# Side-chain swaps in a nanobody against a Tumebacillus DUF3906 protein

A lone phenylalanine stands out among the glutamates and aspartate on the helical side of this binding site, with β-strand residues alongside. The target is a DUF3906 domain-containing protein from Tumebacillus, possibly just one domain of it, and the binder is a 126-residue nanobody. Every structure and binding effect described here is computed rather than measured.

Target sequence: MYLYKLEAKGKGFPDAFVIVLAEDEEGAFQAADQLLQRNALGLIEVSEIAIVEKKRAEKANGYVLER

Starting nanobody: EVQLVESGGGLVQAGGSLRLFCAASGFTDNSGIMAWLRQAPGKRREWVADINSGGNPRYADSVKDRFTISRDNAKNTVSLQMNSLKPEDTAIYFCARTKYGMRSEHPLSEHAYPYWGQGTQVTVSS

Predicted complex (target, then binder):
Amino acid sequence: MYLYKLEAKGKGFPDAFVIVLAEDEEGAFQAADQLLQRNALGLIEVSEIAIVEKKRAEKANGYVLER
Amino acid sequence: EVQLVESGGGLVQAGGSLRLFCAASGFTDNSGIMAWLRQAPGKRREWVADINSGGNPRYADSVKDRFTISRDNAKNTVSLQMNSLKPEDTAIYFCARTKYGMRSEHPLSEHAYPYWGQGTQVTVSS
Repeated sequence: MYLYKLEAKGKGFPDAFVIVLAEDEEGAFQAADQLLQRNALGLIEVSEIAIVEKKRAEKANGYVLER
Repeated sequence: EVQLVESGGGLVQAGGSLRLFCAASGFTDNSGIMAWLRQAPGKRREWVADINSGGNPRYADSVKDRFTISRDNAKNTVSLQMNSLKPEDTAIYFCARTKYGMRSEHPLSEHAYPYWGQGTQVTVSS
């Protein structure tokens, strides 16, 4: 089980980082796609999803997203 | 409507060459990964090569140095140049595409490809 940080680009939503728990890379892509669809206010078209980083899903692991 | 159509298969003697083509239509952009997979009689489908939207290829060890995958985003085509063909290369070759661009450490399994062509037969005689 890993904590994945993904970056997603497309139409109908701003460029986004998506953080998911998944067993592997394919699970991470699927989870990220599903979250983007559920988060959207309307129709979106994903053009690319990239795995940017992964960490083991362990206590105290996480990502800092600076603004 | 999305469609992938393979062409270029045929019968060739061992040591020969073939070039396969895949024409993609109906996709809204060129972001997806394009791949070639093959299935020999009585065997599981195996990944052969893929290429991302930027033209960066990856190859299975069994075909590395003999096969070259290329992509033309302006024409929405991908091709597979197959040199030094061997009888074990005999298979139905499928073109496949992901829904969108996917950047990952490892090659994607066949389950990551929702779009497939019908396949083209390649037969390599000894």

Numbering is sequential along each chain and follows no antibody scheme. The binder's CDR3 loop pairs with the backbone of target S47, I49 and I51, crosses target F29, and reaches target E25 and E26. CDR1 lies by target E45 and S47. Each mutant is one swap in the reference, the best design so far.

## 1. Y100L

Binder Y100, in CDR3, hydrogen-bonds to target D33 and rests against D33, V46, S47 and I49. The prediction for the Y100L mutant: it binds the target about as well as the reference.

The binder adopts a different pose, with L100 against target I51 and E53, so the tie does not show that leucine can do tyrosine's job. The starting design remains the reference.

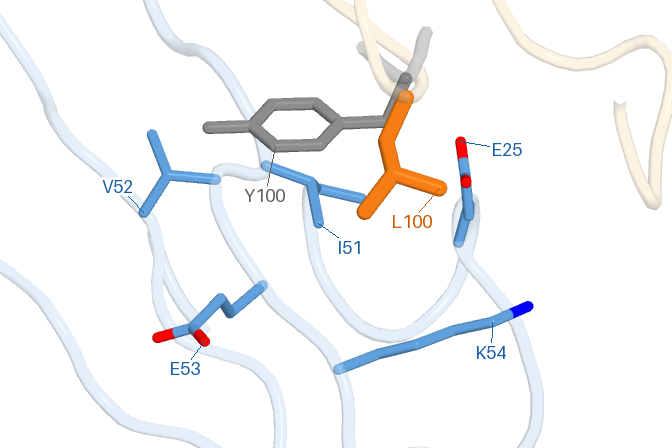
Y100L near target E25, I51, V52, E53 and K54, with the old binder laid onto the new pose (old side chain gray, new one orange, target residues blue). Here and below, any dashes link polar atoms that lie close in one sampled model; the discussion ignores those that don't recur across predictions.

## 2. L108K

Binder L108, further along CDR3, only grazes target E26 and F29. If L108K is made, the binder is predicted to bind far worse.

No reliable pose emerges. Lysine could in principle pair with target E26, but the cost of placing a charge beside the F29 ring may outweigh that.

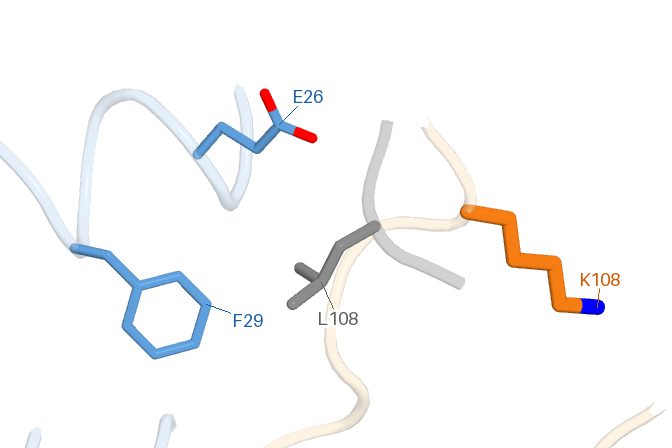
L108K laid onto the earlier design's pose, with target E26 and F29.

## 3. S31N

Binder S31, in CDR1, touches target S47 and hydrogen-bonds to its backbone. Introducing S31N raises the predicted affinity, and this mutant becomes the reference.

N31 still touches target S47, without the hydrogen bond. Binder H106 gains packing against target E25, while binder T28 loses its bond to target E45. These mixed changes do not clearly explain the gain.

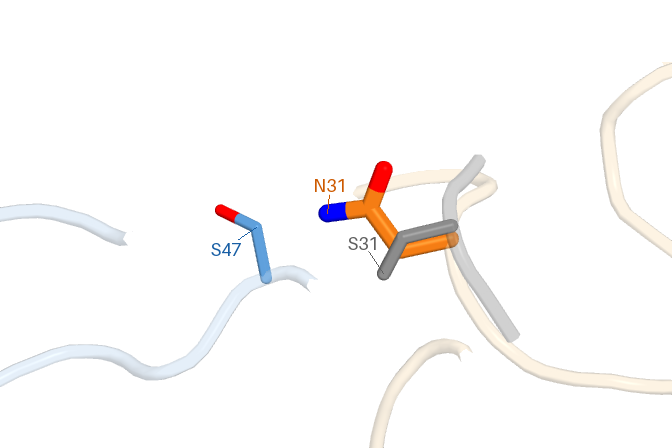
S31N beside target S47.

## 4. Y100H

This swap puts a smaller ring at binder Y100, which bonds to target D33 and lies over V46, S47 and I49. Given Y100H, the mutant is expected to fall far short of the reference in binding.

Its placement is uncertain. Histidine is shorter and more polar, and probably cannot both cover target V46 and I49 and reach D33.

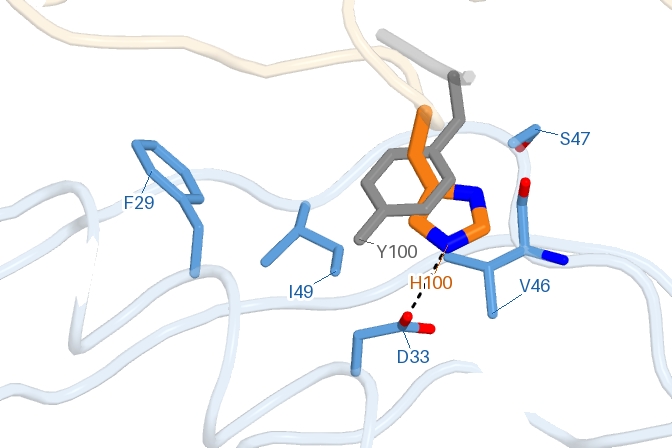
Y100H with target F29, D33, V46, S47 and I49.

## 5. M102V

Binder M102, in CDR3, leans on target F29. For the M102V mutant, the computed result is much weaker binding.

No dependable complex is modelled. Valine is also hydrophobic, but it is short and branches next to the backbone, so it likely lacks methionine's flexible reach to the ring.

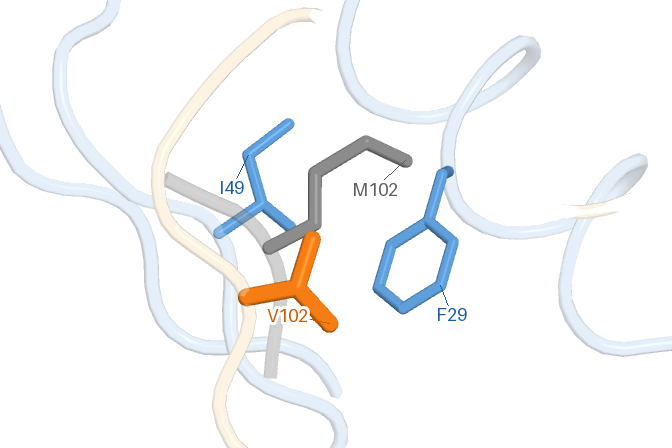
M102V with target F29 and I49.

## 6. G101I

Binder G101, in CDR3, makes main-chain hydrogen bonds with target S47 and I49. If G101I is made, the binder is expected to bind far worse.

The mutant has no well-defined pose. A bulky, branched side chain plausibly keeps the two backbones from pairing.

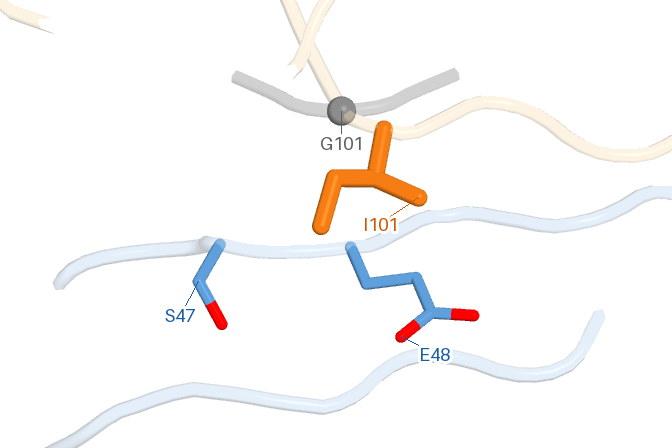
G101I beside target S47 and E48.

## 7. A112H

Binder A112, late in CDR3, makes only glancing contact with target E26. Introducing A112H sharply lowers the predicted affinity.

There is no trustworthy pose from which to read contacts. A rigid, polar ring may fit poorly against this part of the target helix.

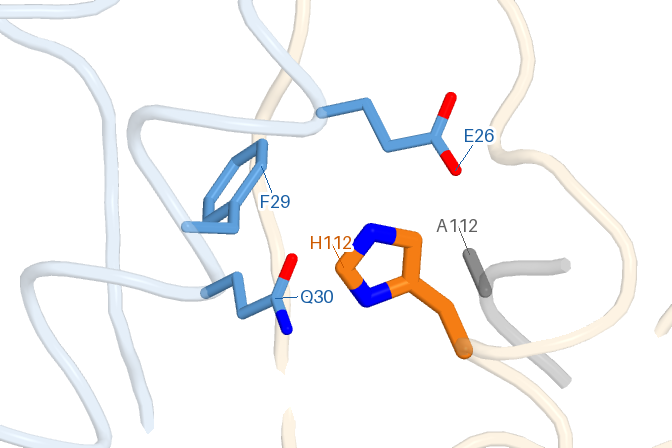
A112H with target E26, F29 and Q30.

## 8. G101M

Methionine replaces binder G101, the backbone partner of target S47 and I49. Given G101M, the mutant is expected to bind less well than the reference.

M101 holds no consistent target contact. Binder E105 and H106 lose their backbone bonds to target E25, and the close approach of the E105 and E25 charges also disappears. The loop seems to make room for methionine by giving up its pairing.

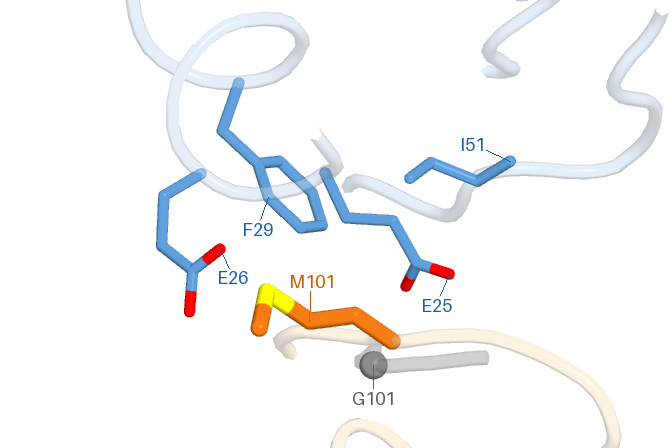
G101M with target E25, E26, F29 and I51, the old binder laid onto the new pose.

## 9. L108E

In the current reference, binder L108 rests on target F29. The forecast for the L108E mutant: it binds the target far worse.

The binder cannot be placed with confidence. Glutamate likely sacrifices a nonpolar contact while bringing negative charge near target E26.

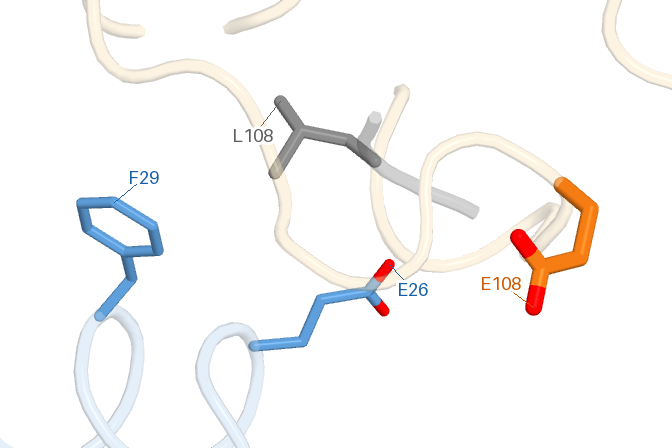
L108E laid onto the earlier design's pose, with target E26 and F29.

## 10. Y100L

The leucine swap returns, now alongside S31N, at the binder tyrosine that contacts target D33, V46, S47 and I49. If Y100L is made here, binding is predicted to be far weaker.

This time no convincing pose appears. In neither background is leucine seen to hold the original arrangement, which suggests that the earlier tie depends on the alternative pose. Why the backgrounds differ is unclear.

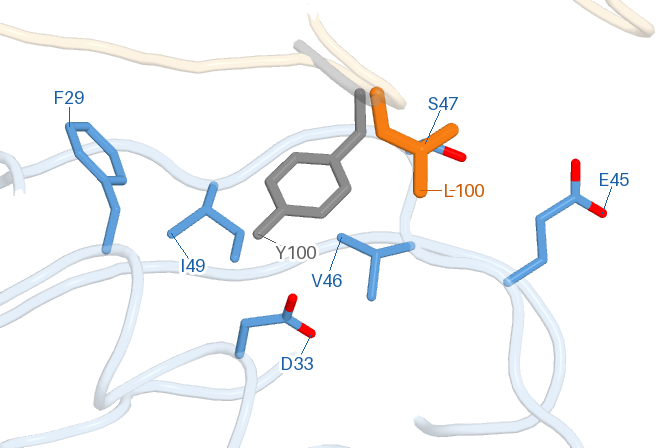
Y100L laid onto the earlier design's pose, with target F29, D33, E45, V46, S47 and I49.

## 11. L108N

Asparagine, neutral and of similar size, replaces binder L108 against target F29. Introducing L108N greatly lowers the computed affinity.

The pose is again unresolved. Positive, negative and neutral polar side chains all fare badly here, so the loss of leucine's hydrophobic surface is the likeliest shared cause.

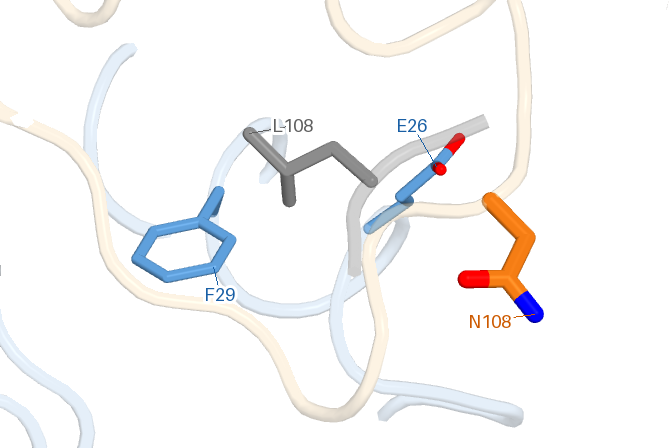
L108N laid onto the earlier design's pose, with target E26 and F29.

## 12. G101H

This swap adds a ring at binder G101, where the main chain bonds to target S47 and I49. Given G101H, the mutant is expected to trail the reference in binding by a wide margin.

No credible pose results. As with isoleucine and methionine, crowding beside the target strand is a reasonable guess.

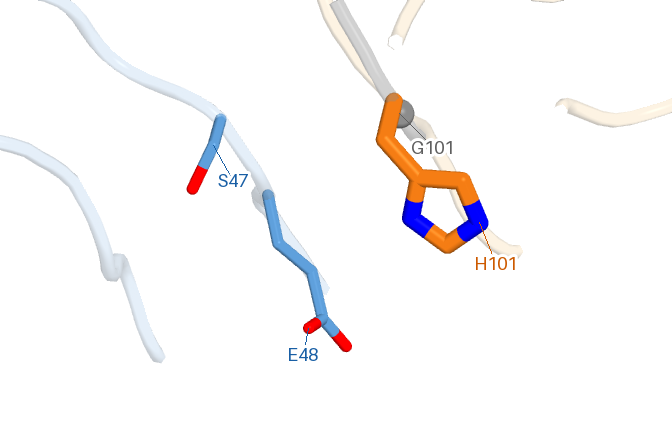
G101H beside target S47 and E48.

## 13. S104T

Binder S104, in CDR3, sits against target F29. The prediction for the S104T mutant: it binds the target worse.

T104 keeps that contact, but the binder loses the Y100 bond to target D33, the R103 backbone bond to target I51 and the H106 packing on target E25. In exchange, binder T28 bonds to target E45 and binder L108 meets target E26. The extra methyl group may nudge the loop out of alignment.

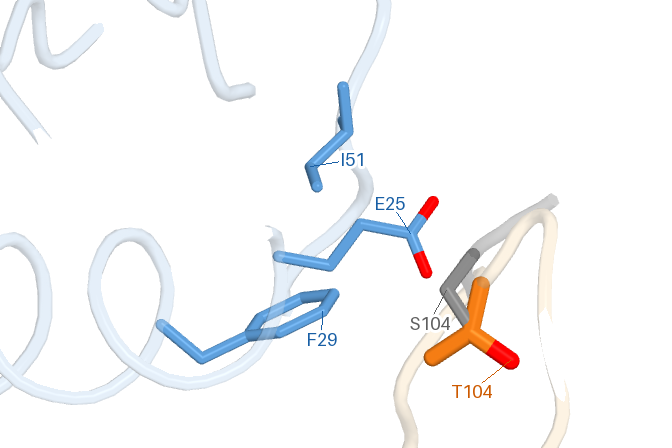
S104T with target E25, F29 and I51.

## 14. R103N

Binder R103, in CDR3, pairs its backbone with target I49 and I51 and touches A50. If R103N is made, the binder is predicted to bind far better. This mutant, which also carries S31N, becomes the reference.

N103 stays against target A50 and hydrogen-bonds to the I51 backbone, in place of the earlier main-chain pairing. Binder T28 bonds to target E45, binder N31 bonds to the target S47 backbone, and binder A112 settles against target E26. Binder H106 and L108 lose their packing on target E25 and F29, respectively.

Arginine forms no salt bridge here, despite the acidic target. A short amide able to bond to the strand probably seats the loop better.

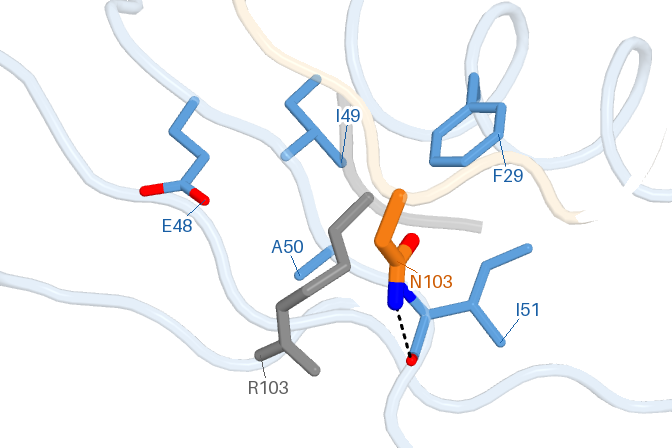
R103N with target F29, E48, I49, A50 and I51.

## 15. N31D

Binder N31 now hydrogen-bonds to the backbone of target S47. Introducing N31D steeply lowers the modelled affinity.

D31 touches target S47 without that bond, and binder T28 loses its bond to target E45. Binder N103 trades its bond to target I51 for main-chain pairing with I49 and I51. Aspartate lacks the amide's hydrogen-bond donor, and its charge probably adds to the repulsion between binder D29 and target E45.

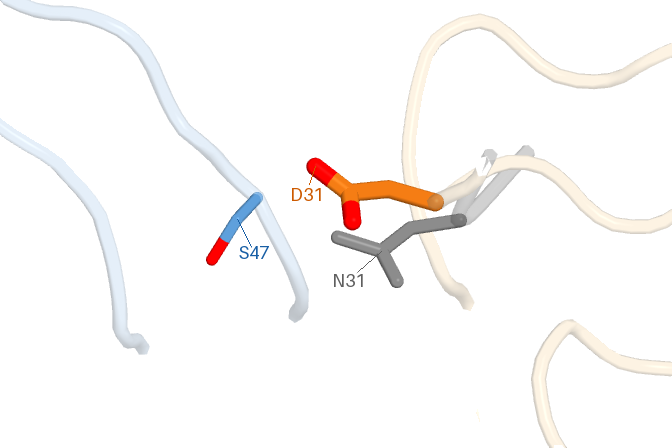
N31D beside target S47.

## 16. A112L

Binder A112 now lies against target E26. Given A112L, the mutant is expected to surpass the reference in binding. It becomes the new reference, keeping S31N and R103N.

L112 contacts both target E26 and Q30, although binder N31 loses its bond to target S47. Leucine likely covers the nonpolar stems of these two polar side chains. Histidine's poor result here may therefore reflect shape or polarity more than size, though that mutant also lacks R103N.

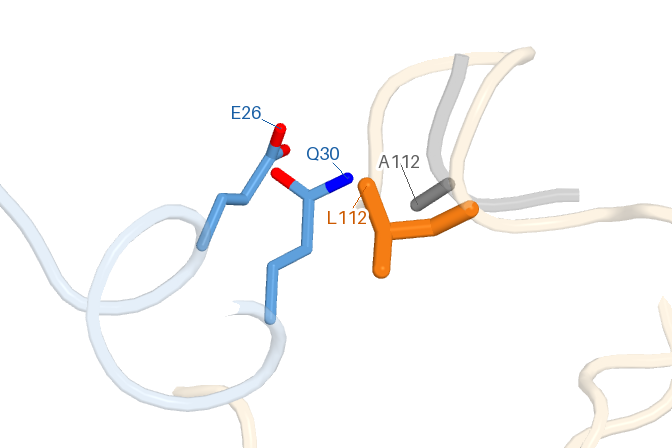
A112L with target E26 and Q30.

## 17. S109N

Binder S109, in CDR3, hydrogen-bonds to target E26 through both its backbone and its hydroxyl. For the S109N mutant, the computed result is far weaker binding.

N109 keeps only the backbone bond, and binder L108 loses its packing against target E26. Serine appears to have just the length that lets side chain and backbone grip the same glutamate.

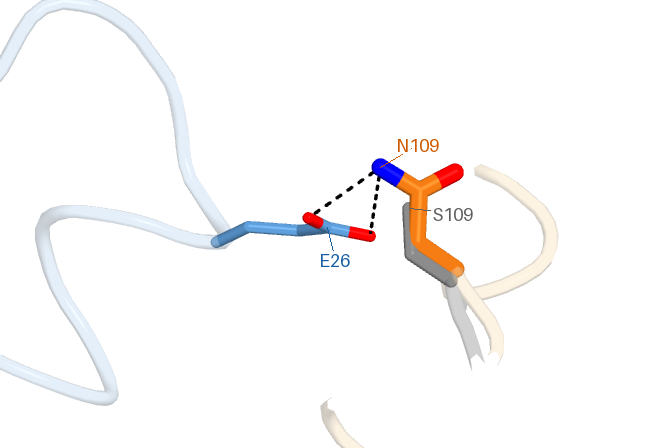
S109N beside target E26.

## 18. G101S

Serine adds a small side chain at binder G101, which still pairs with target S47 and I49. If G101S is made, the binder is expected to bind far worse.

S101 preserves both pairings and touches target E48. However, binder H106 loses its backbone bond to target E25, and binder T28 and L108 lose packing on target E45 and E26, respectively. Even a small side chain may strain or tilt the loop enough to loosen distant contacts.

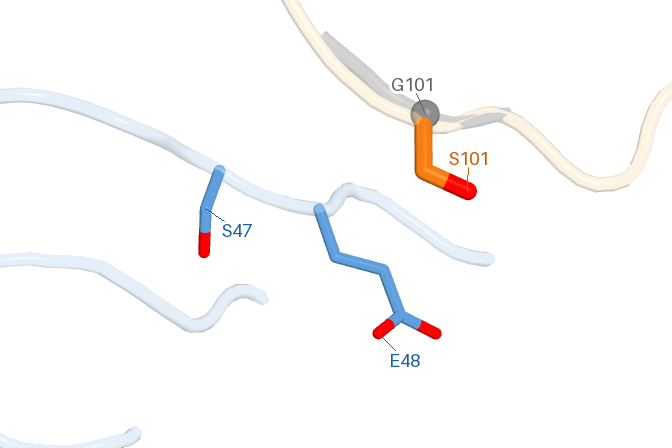
G101S beside target S47 and E48.

## The final design

The best design overall is mutant 16, which carries S31N, R103N and A112L. It is predicted to bind far better than the start, and its interface is modelled with confidence.

Final sequence: EVQLVESGGGLVQAGGSLRLFCAASGFTDNNGIMAWLRQAPGKRREWVADINSGGNPRYADSVKDRFTISRDNAKNTVSLQMNSLKPEDTAIYFCARTKYGMNSEHPLSEHLYPYWGQGTQVTVSS

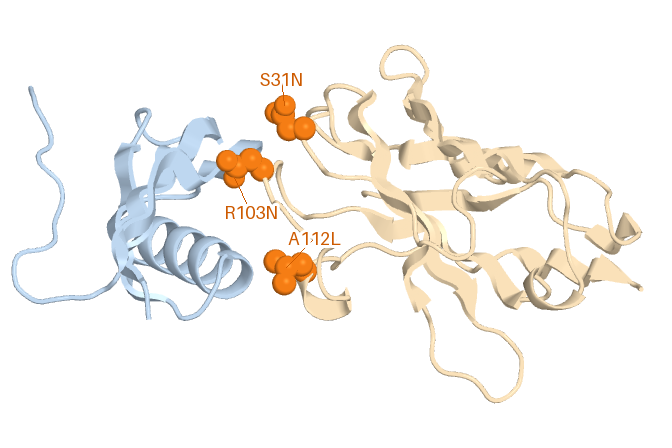
The whole final complex, with the target pale blue, the binder pale orange and the side chains that differ from the start as orange spheres.

## What this target wants from a binder

The predictions favor a CDR3 that lies close along the target strand. Binder position 101 needs glycine, paired with target S47 and I49, since every replacement tried lowers predicted binding. Tyrosine is preferred at binder 100, perhaps mainly for its packing: in the final complex it no longer hydrogen-bonds to target D33, which forms a salt bridge with binder K99. At binder 103, a short amide is strongly favored over arginine.

On the helical side, the predictions favor nonpolar side chains with reach: binder M102 on target F29, binder L108 on target E26, and binder L112 across target E26 and Q30. Serine is preferred at binder 104 and at 109, where it bonds to target E26. The backbone of binder E105 and H106 holds target E25. In CDR1, binder T28 bonds to target E45, and neutral asparagine does best at binder 31.

The changes to avoid, by these predictions, are any side chain at binder 101, shorter residues at 100 or 102, larger ones at 104 or 109, polar or charged ones at 108, histidine at 112, and negative charge at 31. Although the site is acidic, close backbone fit and well-placed neutral side chains appear to count for more than positive charge at the positions tried.